The surface that the binder covers on this target is built mostly from helices, with a short stretch of strand and a few loop residues, and it mixes hydrophobic side chains with charges of both signs. The target is a TrmB family transcriptional regulator from Nitrososphaerota, possibly just one domain of it, and the binder is a nanobody (VHH) of 113 residues.

Target sequence: MKLSEITQTLVSEIKLTEIQAKIFLHVVLHGQMNTSKISDELNISLDDATVNCKKLVDLGGFIDMPNDEFEAMHPRFTAVNMYRKLCEREQKEFKKNLEIDNIGVALEVSYDDARTKYNKKM

Starting design: DVQLQASGGGSVQAGGSLRLSCVASQNLSDDDILGWYRQVPGSQRERVALIDRYMTLYAGSVEGRFTISRDNAKNSIYLQMNNLKPEDSAVYYCRAERRRAYWGQGTQVTVSS

The two are predicted to dock like this:
Amino acid sequence: MKLSEITQTLVSEIKLTEIQAKIFLHVVLHGQMNTSKISDELNISLDDATVNCKKLVDLGGFIDMPNDEFEAMHPRFTAVNMYRKLCEREQKEFKKNLEIDNIGVALEVSYDDARTKYNKKM
Amino acid sequence: DVQLQASGGGSVQAGGSLRLSCVASQNLSDDDILGWYRQVPGSQRERVALIDRYMTLYAGSVEGRFTISRDNAKNSIYLQMNNLKPEDSAVYYCRAERRRAYWGQGTQVTVSS
């Protein structure tokens, strides 16, 4: 899957906003970071970065870290978790959804690479 | 805040087994993502195994040798480590995630040739 297709699935199936989907994917692909770095790298306001990172925690996509940092949970777990929380909010039965599973599979290698190759990007 | 207490580390020869335990101070939920990580001095912590209500996931280097499990009645997470290798030597940390990450204090595993 291409990143654009993953972004659209996050919006359509998990009902993230476009900005939330971009923030989620950026942290998945590049690792834990603070809101200032997210703001700079995505060219969004610090306020938008902060509000949406906190919302992603509520939605089950991120964990809150010290010093205004946020980390994505593993995408095979977080994609399912965010979908489950959506189902709860909409009072829908949570069932296996291949579109959601495919997000996690598509992102897994990039997520792992970012966290094993972190020190080499300097 | 959740406090995690890890134990079960020690020294073993290659090919041996150890079972790590981690006890949480509060009830663990089925929705928590629970895991074990390890760290060699000078390196970043690496994921070893994760578990939640629906699935488990293992690092490729440990798949088939390590088994993560949980016992919600005992508020505990386990890592059964079989066929240990010297490269498995590290401090092992348990972790629980819900809205924040909570870490155990670590338990040392040393595998000698």

Numbering runs sequentially along each chain and follows no antibody scheme. All structures and binding changes here are computed, and none is measured in the lab. Each variant adds a mutation to the best design so far, and the mutation is kept only if it improves the prediction.

## Variant 1: D52T

Would the D52T variant be predicted to bind less well than the starting design?

Result: Yes, far less well. The binder's Asp52, in CDR2, rests against the target's Phe77, and with threonine no reliable binding arrangement emerges. Threonine branches right next to the backbone, which may fit poorly beside the ring.

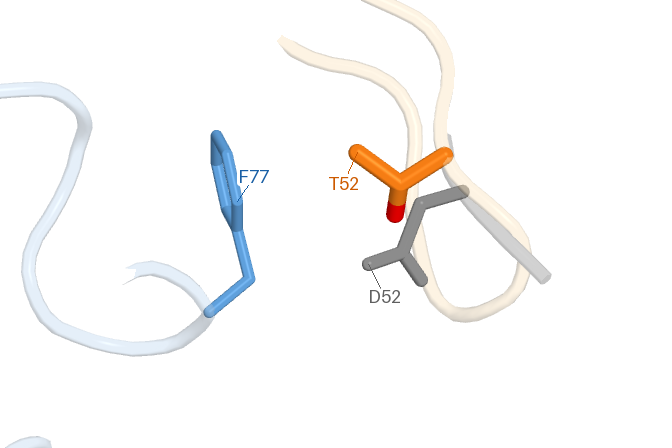
D52T beside the target's Phe77, with the old side chain gray, the new one orange and target residues blue. Each close-up shows one of several predicted models, with close polar atoms joined by dashes; only those that persist from model to model count as bonds in the text.

## Variant 2: L57V

Does L57V give the target a stronger predicted partner than the starting design?

Result: No, a far weaker one is predicted. The binder's Leu57, also in CDR2, lies against the target's His74 and Phe77, whereas the valine variant cannot be placed with confidence. Valine is hydrophobic too, but probably too short to cover both rings.

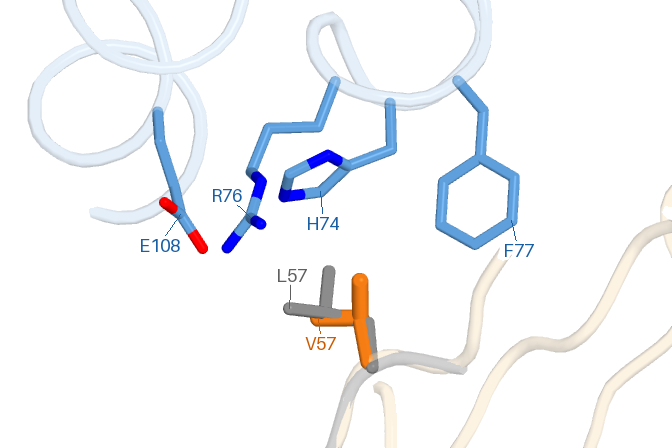
L57V laid onto the earlier design's pose, with the target's His74, Arg76, Phe77 and Glu108.

## Variant 3: R53Q

Is R53Q expected to enhance affinity, reduce it or leave it alone?

Result: It enhances predicted affinity and is carried forward. The binder's Arg53, in CDR2, has no steady contact with the target, and glutamine only grazes the target's Arg84. The binder's Met55 also shifts from the target's Arg76 to Val80. So light a touch explains little, but removing a positive charge near Arg84 may relieve repulsion.

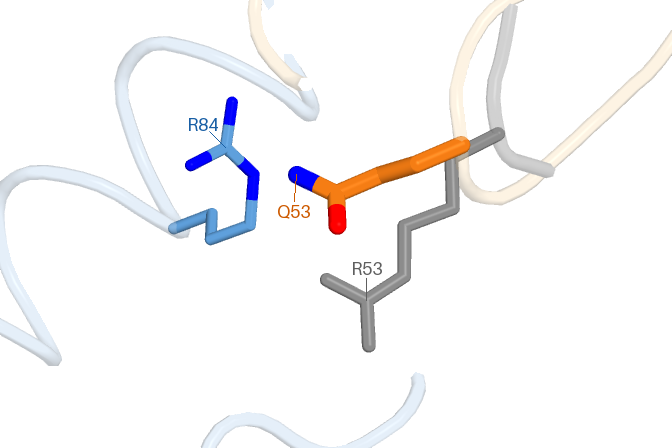
R53Q near the target's Arg84.

## Variant 4: R99I

What happens to predicted binding with R99I?

Result: Modelled binding gets far weaker. The binder's Arg99, in CDR3, leans on the target's Val57, forms a salt bridge with Asp58 and shares a backbone-to-backbone hydrogen bond with Asp64. With isoleucine, no dependable pose is found. It could offer Val57 a hydrophobic surface, but lacks the reach and charge to pair with Asp58.

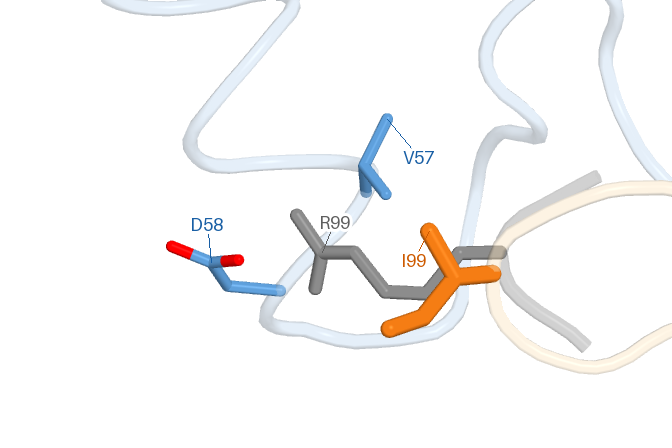
R99I laid onto the earlier design's pose, with the target's Val57 and Asp58.

## Variant 5: L50Y

Where does the prediction place L50Y: stronger binder, weaker binder or no change?

Result: A far weaker predicted binder. Leu50, in the binder's CDR2, nestles against the target's His74 and Phe77, and the tyrosine variant has no convincing docked position. A large, rigid ring may not fit the space that leucine fills.

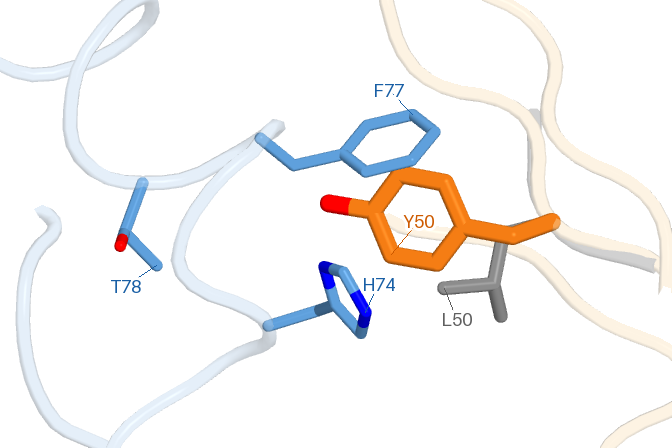
L50Y laid onto the earlier design's pose, with the target's His74, Phe77 and Thr78.

## Variant 6: R100L

Would the R100L variant be expected to bind less well than the best design so far?

Result: Yes, it is predicted to bind less well. Arginine and leucine at this CDR3 position both touch the target's Asp64, but a positive side chain is plausibly the better neighbour for an acid. The binder's Met55 also loses the target's Val80, and its Glu97 loses the target's Met73.

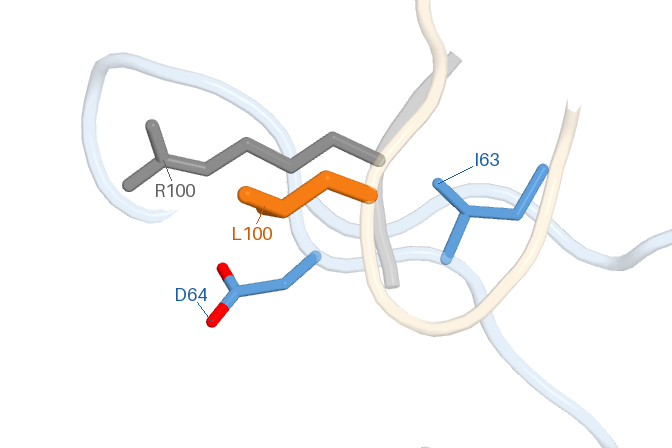
R100L beside the target's Ile63 and Asp64.

## Variant 7: L57W

Does L57W offer the target a stronger predicted partner than the best design so far?

Result: No, a far weaker one by prediction. In the current design, the binder's Leu57 touches the target's His74, Arg76 and Phe77. With tryptophan the pose becomes uncertain. Since valine also fares poorly, the site seems to need a particular size and shape as well as hydrophobicity.

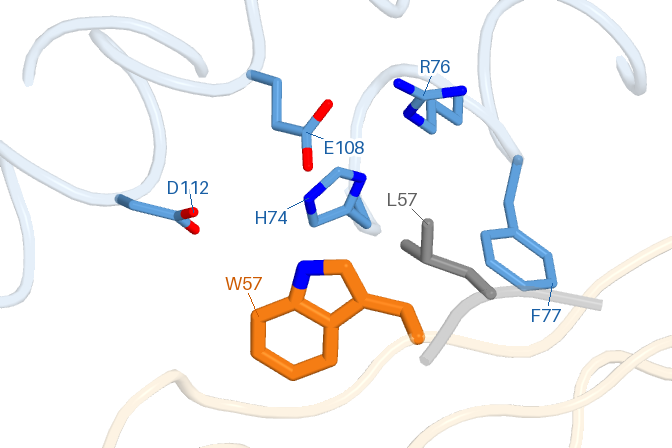
L57W among the target's His74, Arg76, Phe77, Glu108 and Asp112.

## Variant 8: Y54F

Is Y54F computed to be affinity-enhancing, affinity-reducing or neutral?

Result: About neutral for predicted affinity, so Tyr54 stays in the binder's CDR2. Phenylalanine lies against the target's Arg84 and Phe94 just as tyrosine does, suggesting that the hydroxyl adds little. The contact between the binder's Met55 and the target's Val80 disappears at no evident cost.

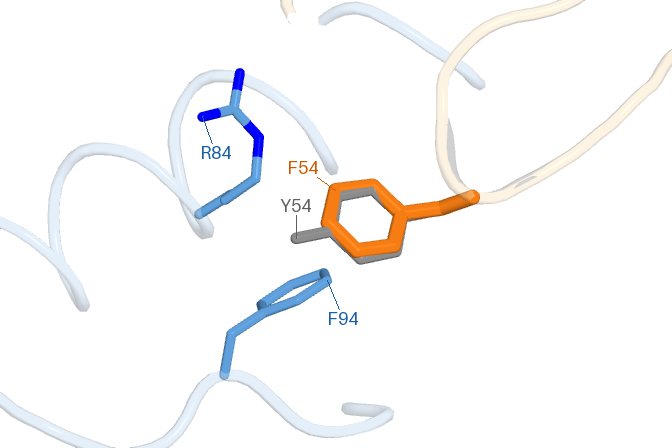
Y54F with the target's Arg84 and Phe94.

## Variant 9: L57T

How does modelled binding respond to L57T?

Result: Predicted binding weakens greatly. Threonine keeps leucine's contact with the target's Phe77 and adds a hydrogen bond to Glu108, but gives up His74 and Arg76. The binder's Met55 moves from the target's Val80 to Arg76. The new hydrogen bond apparently cannot make up for leucine's broader nonpolar contact.

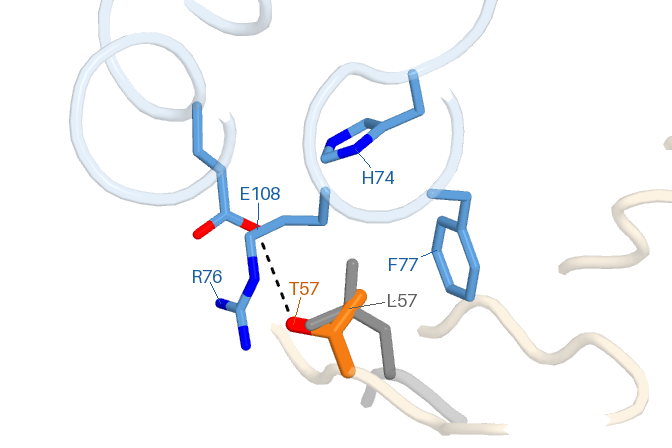
L57T with the target's His74, Arg76, Phe77 and Glu108.

## Variant 10: A101N

Should A101N be sorted as a stronger predicted binder, a weaker one or no change?

Result: A far weaker binder in the prediction. Ala101, in the binder's CDR3, only brushes the target's Ile63. Asparagine meets the target's Val57 instead, and the whole pose shifts.

The binder's Ile33 now touches the target's Asn81, and its Tyr37 reaches the target's Ile63 and Met65. However, the binder's Asp31 loses its salt bridge to the target's Arg84, while its Gln44 and Leu50 part from the target's Asn119 and His74, respectively. The original arrangement may have no room for a larger, polar residue here.

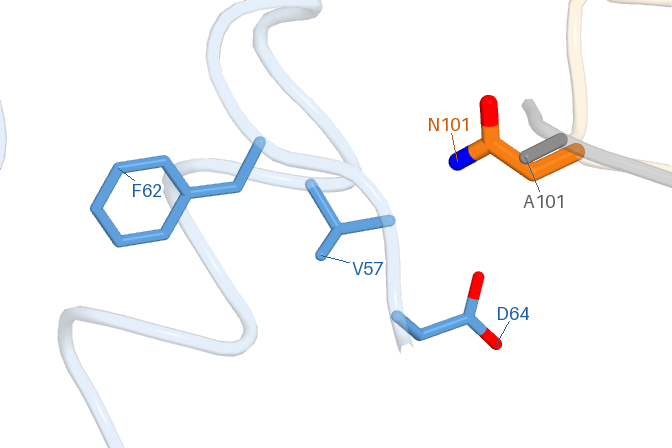
A101N with the old binder laid onto the new pose, beside the target's Val57, Phe62 and Asp64.

## Variant 11: R99N

Would the R99N variant be modelled as binding less well than the best design so far?

Result: Yes, far less well in the model. No trustworthy pose replaces the one in which the binder's Arg99 engages the target's Val57, Asp58 and Asp64. Polar asparagine and nonpolar isoleucine are both shorter and uncharged, which points to arginine's length and charge as what counts.

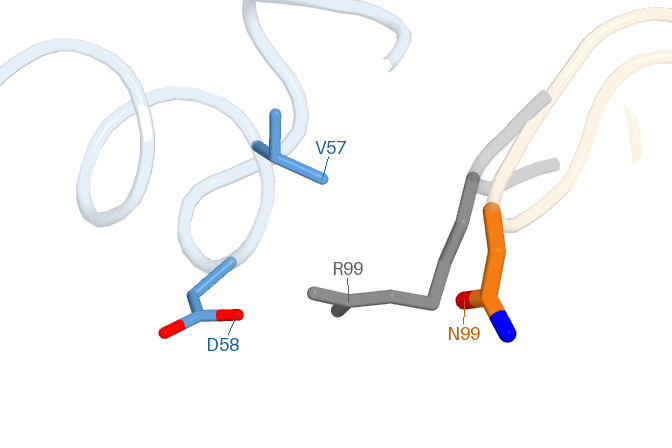
R99N laid onto the earlier design's pose, with the target's Val57 and Asp58.

## Variant 12: L50I

Is L50I expected to give the target a stronger partner than the best design so far?

Result: No, the predicted partner is far weaker. The binder's Leu50 fits against the target's His74 and Phe77, but the isoleucine variant finds no secure placement. The two residues are the same size and differ in where they branch, so shape appears to matter here as well as bulk.

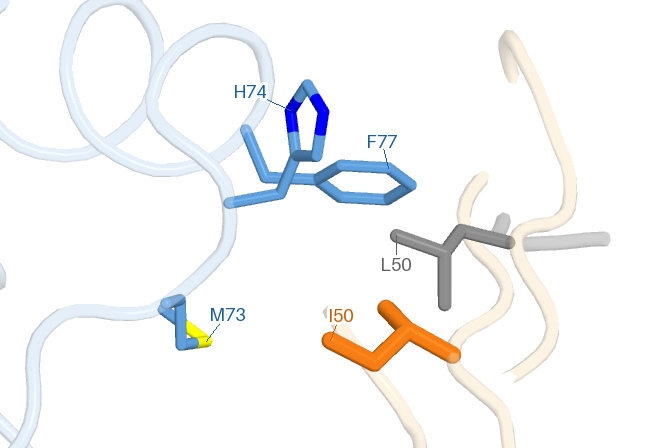
L50I with the target's Met73, His74 and Phe77.

## Variant 13: E97R

Does E97R count as enhancing, reducing or neutral for predicted affinity?

Result: It strongly reduces predicted affinity. Glu97, in the binder's CDR3, touches the target's Met73, and arginine leaves the complex without a well-defined pose. Glu97 has no salt bridge to the target to lose, so the contacts do not explain the drop. Extra length or a third consecutive positive charge might disturb the loop.

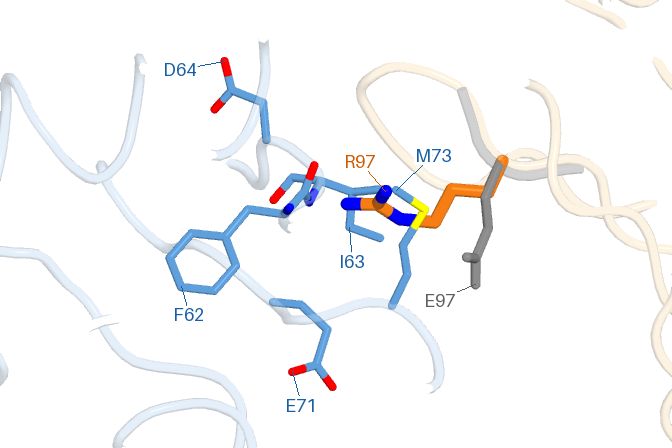
E97R laid onto the earlier design's pose, with the target's Phe62, Ile63, Asp64, Glu71 and Met73.

## Variant 14: D52N

What does D52N do to computed binding?

Result: Predicted binding improves greatly, and D52N is carried forward alongside R53Q. Asparagine rests on the target's Phe77 as aspartate does, and the binder's Asp31 gains a backbone hydrogen bond with the target's Asn81.

Asparagine keeps nearly the same shape while dropping the charge, which probably makes it easier to bury against an aromatic ring. Threonine is also uncharged yet fares poorly in the earlier design, so preserving the shape seems to matter too.

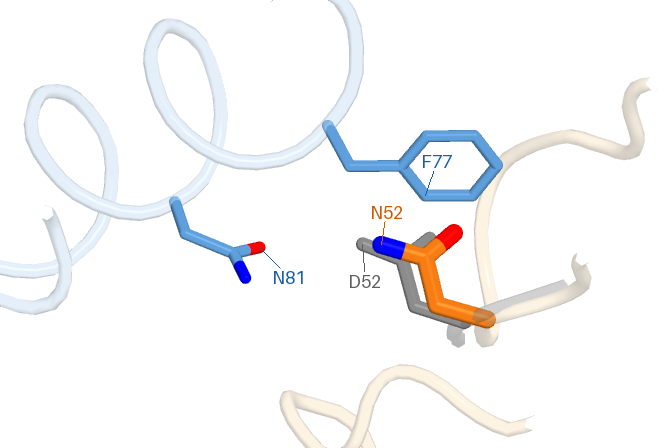
D52N with the target's Phe77 and Asn81.

## Variant 15: L57V

With R53Q+D52N in place, is L57V a stronger predicted binder, a weaker one or no change?

Result: A weaker predicted binder, though this time the pose holds. Leucine touches the target's His74 and Phe77, while valine touches Arg76 and Phe77, and the binder's Arg47 picks up His74. The binder's Asp31 loses its hydrogen bond to the target's Asn81, and its Glu97 leaves the target's Met73. The improved design may cushion the mutation, but valine still seems too short.

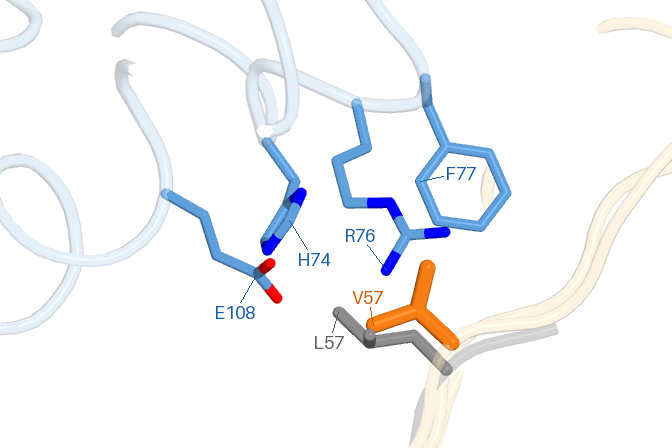
L57V with the target's His74, Arg76, Phe77 and Glu108.

## Variant 16: D31N

Would the D31N variant be computed to bind less well than the best design so far?

Result: Yes, the prediction has it binding less well. The binder's Asp31, in CDR1, forms salt bridges with the target's Arg84 and Lys85, plus the backbone hydrogen bond with Asn81. Asparagine makes only a hydrogen bond to Arg84, and the binder's Glu97 loses the target's Met73. The same swap that helps beside an aromatic ring probably hurts here because the charge has positive partners.

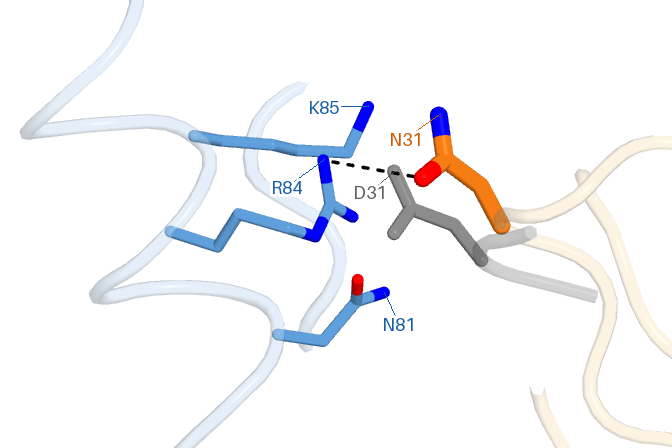
D31N with the target's Asn81, Arg84 and Lys85.

## Variant 17: L50F

Does L50F present the target with a stronger predicted partner than the best design so far?

Result: No, a far weaker one is expected. Phenylalanine keeps leucine's contact with the target's Phe77 but loses His74. The binder's Arg47 and Leu57 gain the target's Tyr111 and Arg76, respectively, while its Glu97 loses the target's Met73. Together with tyrosine and isoleucine, this suggests a site closely matched to leucine's shape.

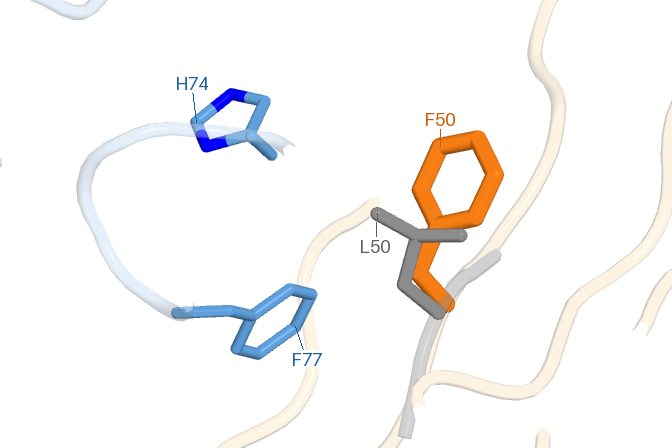
L50F with the target's His74 and Phe77.

## What this target wants

The best design overall is D52N+R53Q, with a confidently modelled interface and far better predicted binding than the start.

Final design: DVQLQASGGGSVQAGGSLRLSCVASQNLSDDDILGWYRQVPGSQRERVALINQYMTLYAGSVEGRFTISRDNAKNSIYLQMNNLKPEDSAVYYCRAERRRAYWGQGTQVTVSS

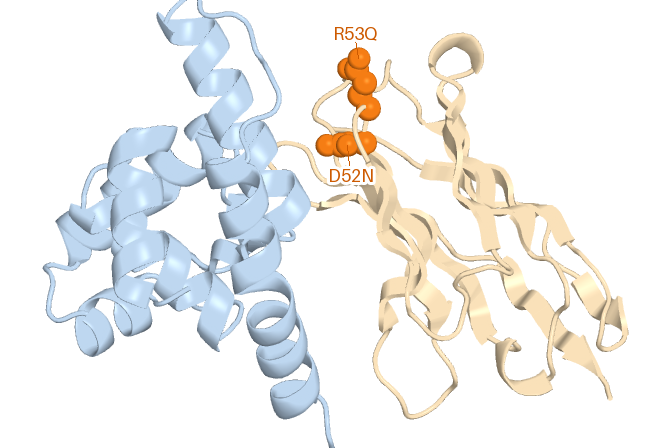
The whole final complex, with the target pale blue, the binder pale orange and the side chains that differ from the start as orange spheres.

The centre of the modelled interface is the target's Phe77, surrounded by the binder's Ile33, Leu50, Asn52, Met55 and Leu57. The predictions favor leucine at binder positions 50 and 57, where it also covers the target's His74, and neutral asparagine at 52. Glutamine is preferred to arginine at 53, and either tyrosine or phenylalanine serves at 54.

Around this centre, the predictions favor complementary charges: the binder's Asp31 for the target's Arg84 and Lys85, its Arg99 for the target's Asp58, and its Arg100 near the target's Asp64. The binder's framework adds Arg47 to the target's Asp112 and Gln44 to the target's Asn119, though no variant tests either.

The predictions argue against aromatic or beta-branched side chains at binder positions 50 and 57, threonine at 52, arginine in place of Glu97, asparagine in place of Ala101, and removing any charge that has a partner on the target.